Student: The target is bacterioferritin: MQGNKNVIDGLNTLLGYELAAMDQYFVHSQMYLDWGLHKLYERINHEFDDEKSHATKLIERMLFLGGKPDMETRVGYKVGNTVAEMLQSDLRVEYEVADKLRTVIAMCESEKDFVTRDMLMILLDDTEMDHAHWLEQQLGLIERLGLANYQQSQM

The starting binder is: MSPAVRRLIRRARRLEPWATEQALMIADVAITLLGNPNVVNPAEVVRGLSELVAEAAENKRLGRRPRR

Folding the sequences together gives this model.
Amino acid sequence: MQGNKNVIDGLNTLLGYELAAMDQYFVHSQMYLDWGLHKLYERINHEFDDEKSHATKLIERMLFLGGKPDMETRVGYKVGNTVAEMLQSDLRVEYEVADKLRTVIAMCESEKDFVTRDMLMILLDDTEMDHAHWLEQQLGLIERLGLANYQQSQM
Amino acid sequence: MSPAVRRLIRRARRLEPWATEQALMIADVAITLLGNPNVVNPAEVVRGLSELVAEAAENKRLGRRPRR
Repeated sequence: MQGNKNVIDGLNTLLGYELAAMDQYFVHSQMYLDWGLHKLYERINHEFDDEKSHATKLIERMLFLGGKPDMETRVGYKVGNTVAEMLQSDLRVEYEVADKLRTVIAMCESEKDFVTRDMLMILLDDTEMDHAHWLEQQLGLIERLGLANYQQSQM
Repeated sequence: MSPAVRRLIRRARRLEPWATEQALMIADVAITLLGNPNVVNPAEVVRGLSELVAEAAENKRLGRRPRR
């Protein structure tokens, strides 16, 4: 199918963010595993799997529309040094992804690509109501319990 | 499990079904930390979790949507 170029460009922008998020969660999960924080490892590894699923949906839709996935335009993120920094960075990524999703969803609406728009709404819901919310809860626990107690709860 | 920890968990469970995931998270943290004799400061853990429960209970009373 020959798709709208603006929609394909939007999907590629989102793909760059999702691949970067996927990479960051993967790296953080391995750091938590090395530090013996097994509960964090398991949950963050699940976030990696979710980002892979999101990237999969973006690529599948893009290919259906006749677009080509872009592996060269990537969002760069820094690896944090502490659990708190790493969770804060993950949360900033989720907020950035949600913001970009809103922009592309609005564009899909204006282009009347309702199938793409509906798929992206699912990603937005996951990003805000699952990923970002969980991270906010973790940072809240750190604030209330202190980092040492929080980390002990995650072993 | 001490009576204080049981009361904390019961308070958290009263958030259900309005905030089931948060209630389960609080209960898990309480069991994990307060069942461990090596916890750094158990009084601070009880206080911190109690504050989270109280905040959530207030949000529920005000009709606010749970974040999950």

How does it sit?

Tutor: Its second and third helices lie against a helical stretch near the target's C-terminus. Binder M25, L33, L49 and L52 pack around target L141, R144, L145 and N149, while binder E51 and E55 form salt bridges with R144. All structures and binding effects here come from prediction, not experiment.

Student: L49M/E51M replaces a leucine against target L145 and a glutamate paired with R144. Gain or loss, in your view?

Tutor: Seemingly a large loss, with no reliable pose predicted. Methionine cannot keep the salt bridge, though either mutation could be responsible.

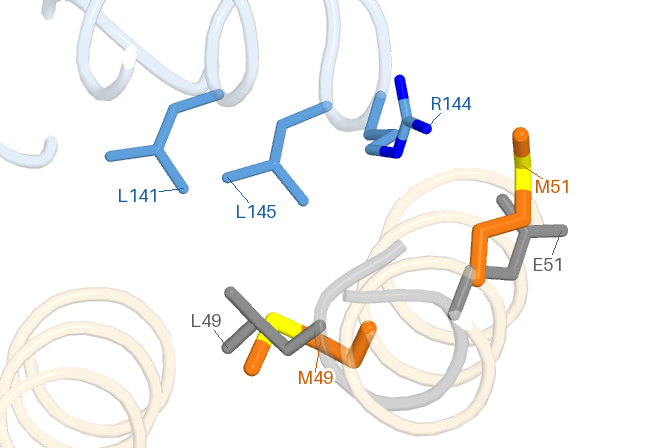
L49M/E51M near target L141, R144 and L145, with old side chains gray, new ones orange and target residues blue. The close-ups each come from a single predicted structure, whose polar contacts are dashed; the text follows the consensus of the predictions, so the two can differ.

Student: With E51N alone changing that partner of target R144, does the binder attach better?

Tutor: No, far less well in the prediction, and its placement is uncertain. Both neutral replacements fare badly, suggesting the negative charge matters.

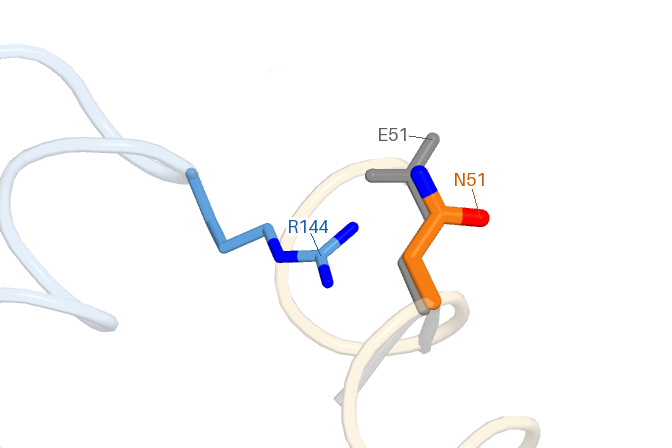
E51N beside target R144.

Student: T32 hydrogen-bonds to target K39 and packs against S153; V40 grazes N149 and Q152. Is T32H/V40A a gain or a loss?

Tutor: A predicted loss, without a dependable pose. Histidine may disrupt threonine's contacts, but this mutant cannot separate the two mutations.

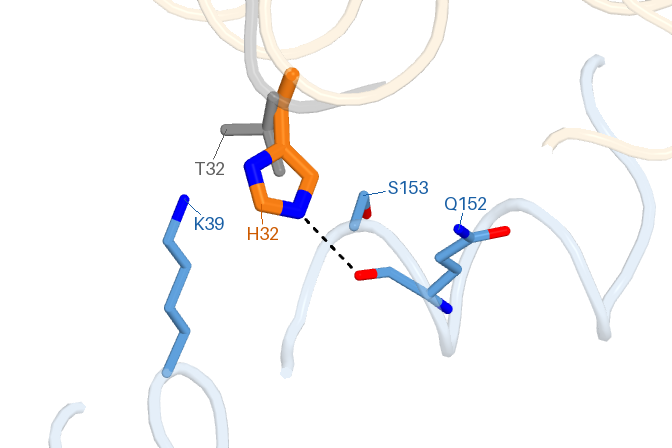
T32H with target K39, Q152 and S153.

Student: M25 rests on target Q137 and L141, and binder V39 brushes N149 and Q152. What affinity change is expected for M25T/V39T?

Tutor: A decrease, with no clear docking. Both positions become more polar, and short threonine may cover L141 poorly.

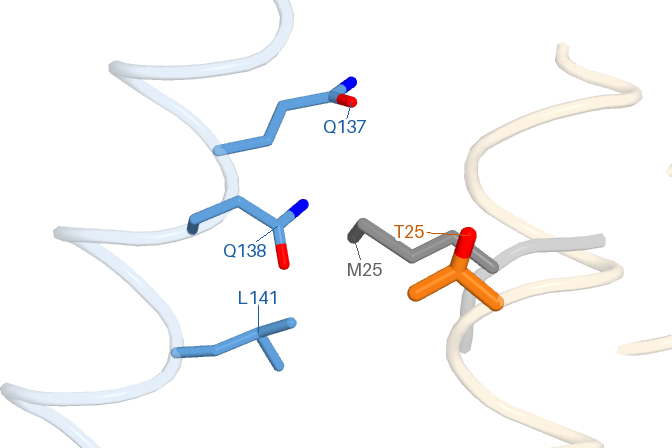
M25T with target Q137, Q138 and L141.

Student: E44, in the third helix, has no steady target contact. How do you rate E44Y?

Tutor: A predicted gain, making it the working design. Tyrosine packs against target L145, plausibly covering exposed hydrophobic surface. Binder E21 also gains a salt bridge with target R43, and V29 meets S153.

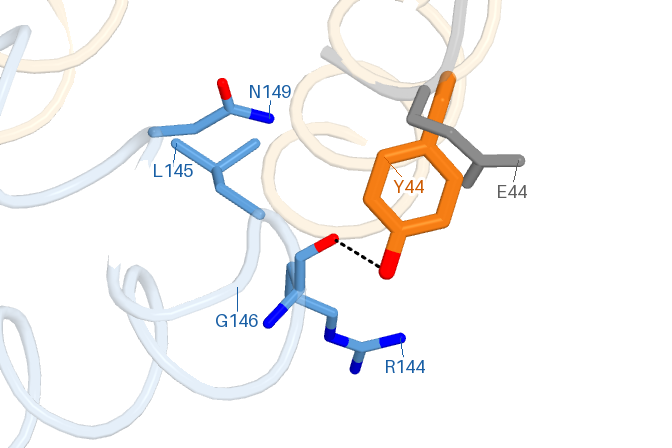
E44Y with target R144, L145, G146 and N149.

Student: Loop residue V40 only skims target N149. Does V40A alone improve attachment?

Tutor: Yes, in the model, so it is kept. Alanine makes no steady contact and the bridge to target R43 disappears, so contacts don't explain the gain. It does cast suspicion on T32H in the earlier pair.

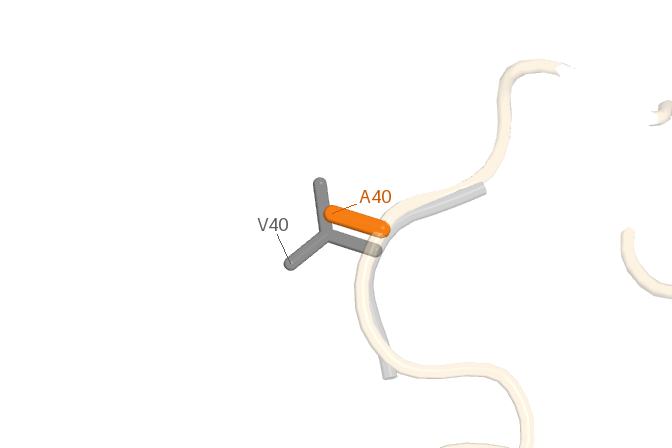
V40A, with no target residue close enough to draw.

Student: L33 lies against target N149, Q152 and S153. Would L33R help or hurt?

Tutor: It is predicted to hurt badly, leaving no trustworthy pose. Although those neighbors are polar, a long, charged side chain probably fits poorly among them.

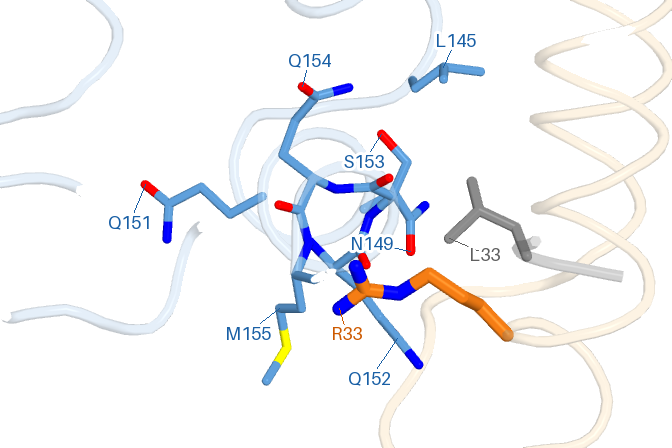
L33R overlaid on the earlier pose, with target residues including N149, Q152 and S153.

Student: V45 lightly touches target L145 and N149. What is expected of V45M?

Tutor: A large drop in predicted affinity, and no settled pose. Light contact need not mean spare room for a longer side chain.

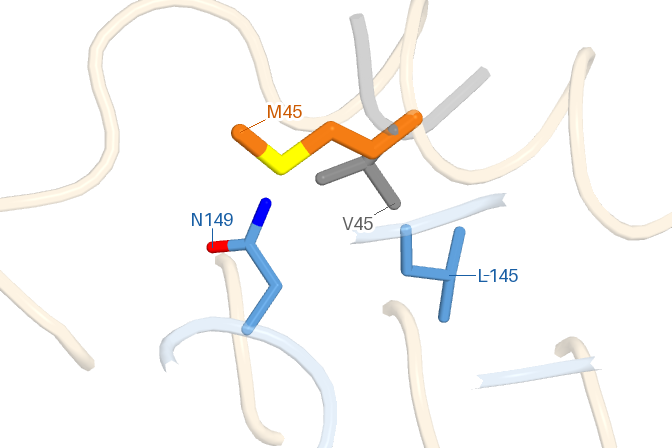
V45M overlaid on the earlier pose, with target L145 and N149.

Student: L52 packs against target L141 and R144. Is L52Q a gain or a loss?

Tutor: Seemingly a heavy loss; the model cannot place the binder confidently. A polar amide probably suits neither the leucine nor arginine's hydrocarbon stem.

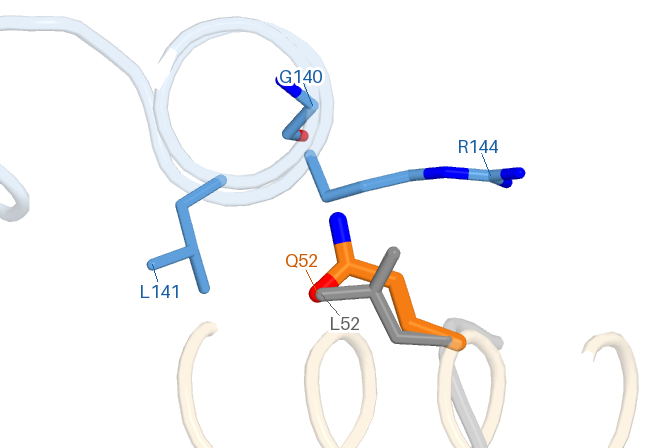
L52Q overlaid on the earlier pose, with target G140, L141 and R144.

Student: Does L52I, at that same leucine, attach better?

Tutor: Yes, by prediction, and it joins the working design. Isoleucine meets the same target residues, L141 and R144. It stays hydrophobic, and its branching may fit better, though the contacts show no difference.

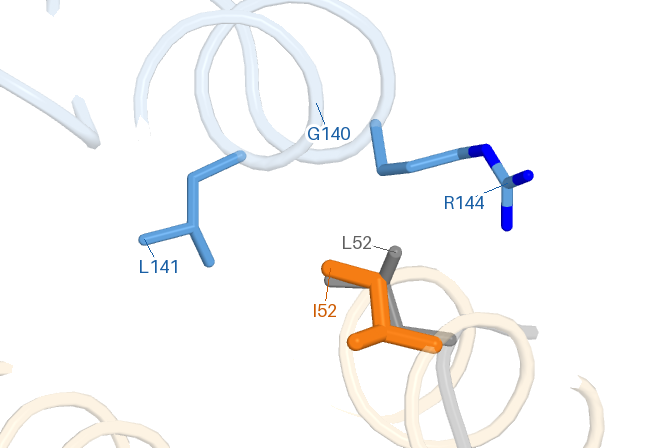
L52I with target G140, L141 and R144.

Student: M25 sits on target Q137 and L141, T32 on K39 and S153, and Y44 on L145. Would M25Y/T32K/Y44E be a gain or a loss?

Tutor: A computed gain, and all three carry forward. The pose shifts. Y25 keeps methionine's partners and hydrogen-bonds to target Q138, K32 has no steady contact, and E44 packs against L145 and G146. Binder I26 gains target G140 and L141, and Q22 bonds to E136's backbone, while D28's salt bridge to target K39 goes. The new seating may explain the gain, but no single mutation can be credited.

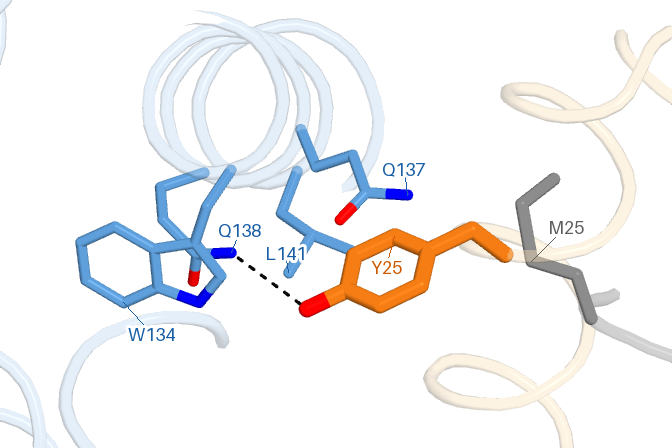
M25Y, with the old binder overlaid on the new pose, near target W134, Q137, Q138 and L141.

Student: I52 now just brushes target R144. What affinity change is expected for I52A?

Tutor: A steep decrease, with no reliable pose. So faint a contact hardly explains it; the side chain's bulk may support the binder's own helices.

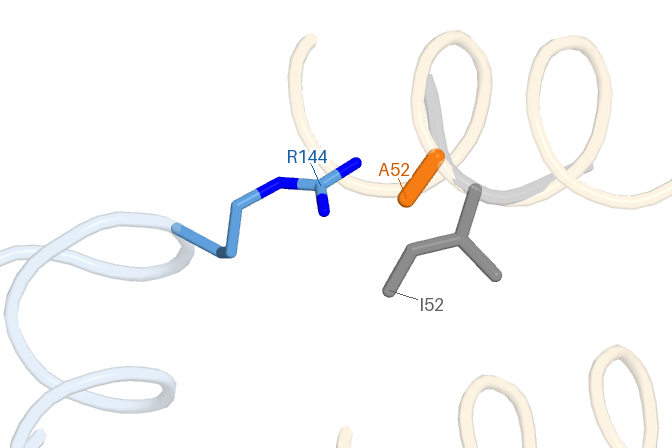
I52A overlaid on the earlier pose, beside target R144.

Student: V45 now packs against target N149, and I52 grazes R144. How do you judge V45D/I52L?

Tutor: A large predicted loss, again without clear docking. Leucine served at 52 before, so I suspect the aspartate, whose charge would be costly to bury.

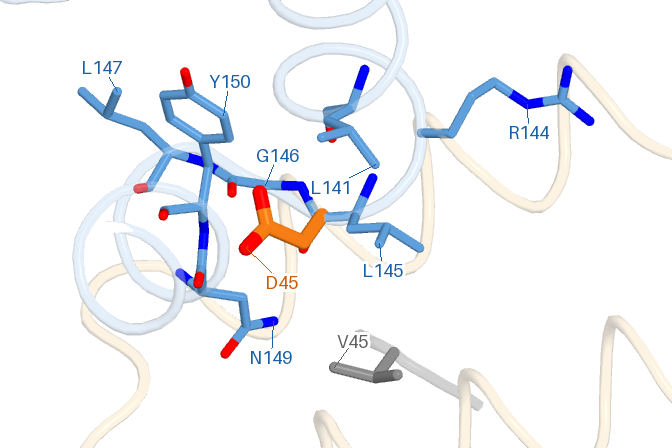
V45D overlaid on the earlier pose, with target residues including L145 and N149.

Student: E21 grazes target H133, binder V39 grazes N149 and Q152, and G48 grazes R144 and L145. Does E21K/V39I/G48L attach better?

Tutor: No, much less well in the model. L48 packs against target R144 and L145, but K21 has no steady partner and I39 only skims Q152. Binder L33 gains contacts, while I26 loses target G140 and L145, and Q22 its backbone bond. Leucine may wedge the second helix away, though its effect isn't isolated.

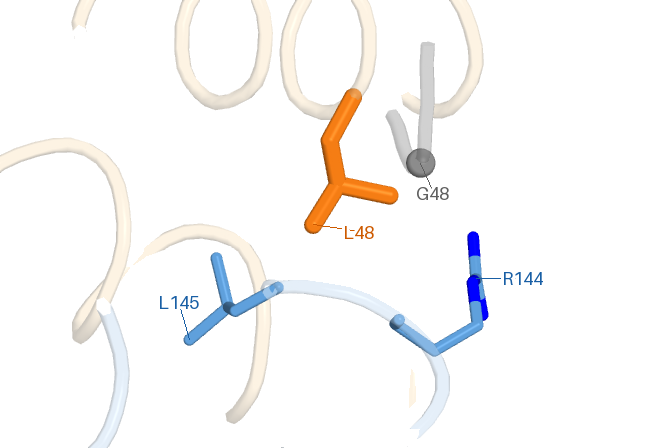
G48L with target R144 and L145.

Student: E21 brushes target H133, I26 covers G140, L141, R144 and L145, and N41's backbone bonds to N149. Is E21P/I26V/N41P a gain or a loss?

Tutor: A large computed loss. Neither proline holds a contact, and V26 misses target G140. Binder L33 gains packing, but N38 loses its backbone bond to target Q152, and A40 leaves A148. Proline has no backbone NH and restricts the chain, so it may distort the loop; all three mutations remain suspects.

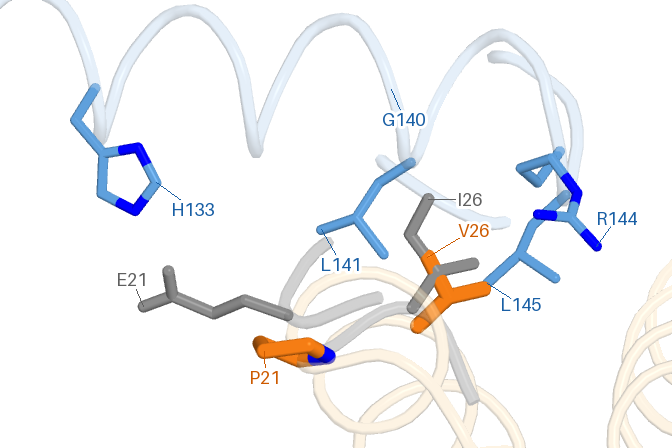
I26V and E21P with target H133, G140, L141, R144 and L145.

Student: Y25 lies on target Q137 and L141 and bonds to Q138; loop residue N36 hardly reaches Q152. What is expected for Y25I/N36Q?

Tutor: An increase in predicted affinity, so both stay. I25 keeps the packing without the hydrogen bond, and the longer Q36 bonds to target Q152. Binder L33 gains target N149 and Q152, Q22's backbone partner switches from E136 to Q137, and I26 loses G140. Better anchoring of the loop may contribute, but either mutation could matter.

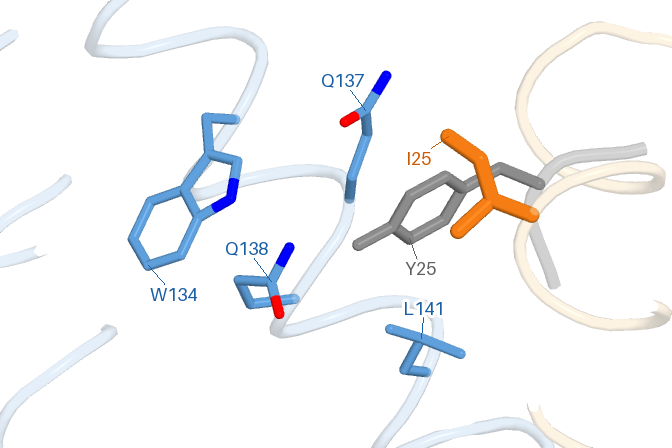
Y25I with target W134, Q137, Q138 and L141.

Student: E21 now hydrogen-bonds to target H133, Q22 bonds to and packs against Q137, and R47 skims R144. Gain or loss for E21D/Q22N/R47P?

Tutor: Seemingly a severe loss in the prediction. D21 and P47 have no steady contacts, N22 merely grazes target Q137, and I25 loses L141. The shorter side chains probably cannot reach their partners, and proline may disturb the third helix.

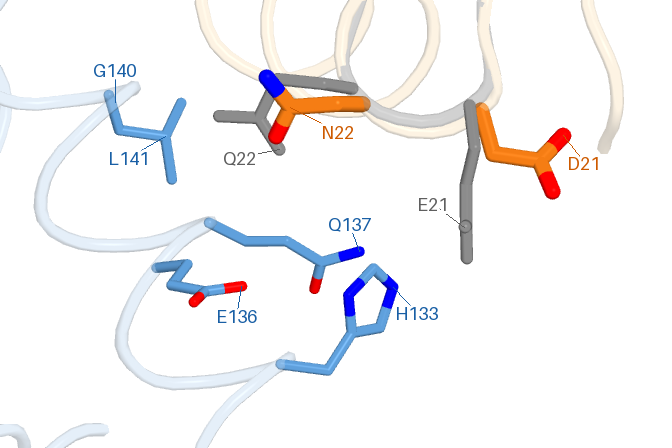
Q22N and E21D with target H133, E136, Q137, G140 and L141.

Student: V45 rests against target N149. Does V45Y attach better?

Tutor: No, far less well by prediction, with no dependable pose. Together with methionine and aspartate, this suggests a tight spot suited to something small and nonpolar.

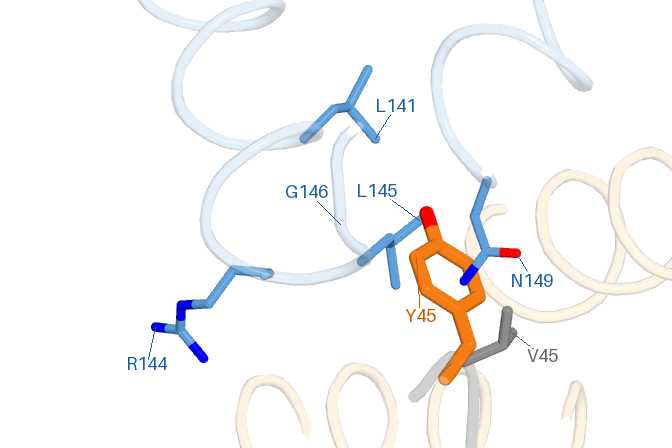
V45Y overlaid on the earlier pose, with target L141, R144, L145, G146 and N149.

Student: Which design is best overall?

Tutor: The one carrying M25I/T32K/N36Q/V40A/L52I, predicted to bind far better than the start, with a confidently modelled interface.

Its sequence is: MSPAVRRLIRRARRLEPWATEQALIIADVAIKLLGQPNVANPAEVVRGLSEIVAEAAENKRLGRRPRR

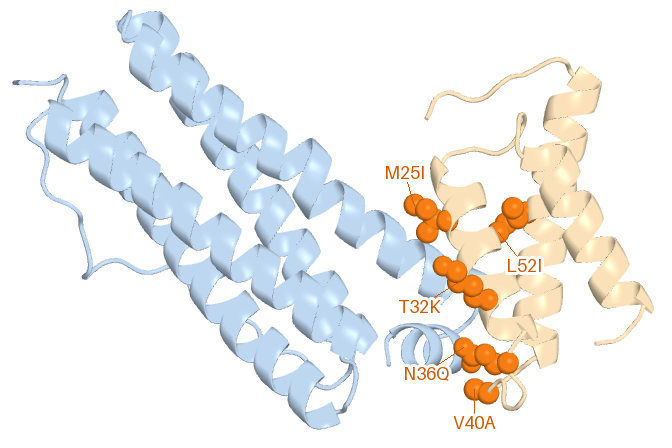
The final complex, target pale blue and binder pale orange, with side chains that differ from the start as orange spheres.

Student: What does this target want from a binder?

Tutor: The predictions favor a hydrophobic face over target L141 and L145, supplied by binder I25, I26, V29 and A30. They favor leucine at 33 and compact valine at 45 against target N149, and a bulky hydrophobe at 52, preferably isoleucine, despite its fading contact.

Around that core, they favor acidic E51 and E55 paired with target R144, and polar side chains long enough to reach their partners: binder E21 to target H133, Q22 to Q137, and Q36 to Q152. The binder's loop, with alanine at 40, adds backbone bonds to target N149 and Q152.

They disfavor neutralizing binder position 51, putting arginine at 33, enlarging 45, and making 52 small or polar. With less certainty, because the mutations come in groups, they also argue against charge at 45, bulk at 48, shorter side chains at 21 and 22, and prolines along the interface.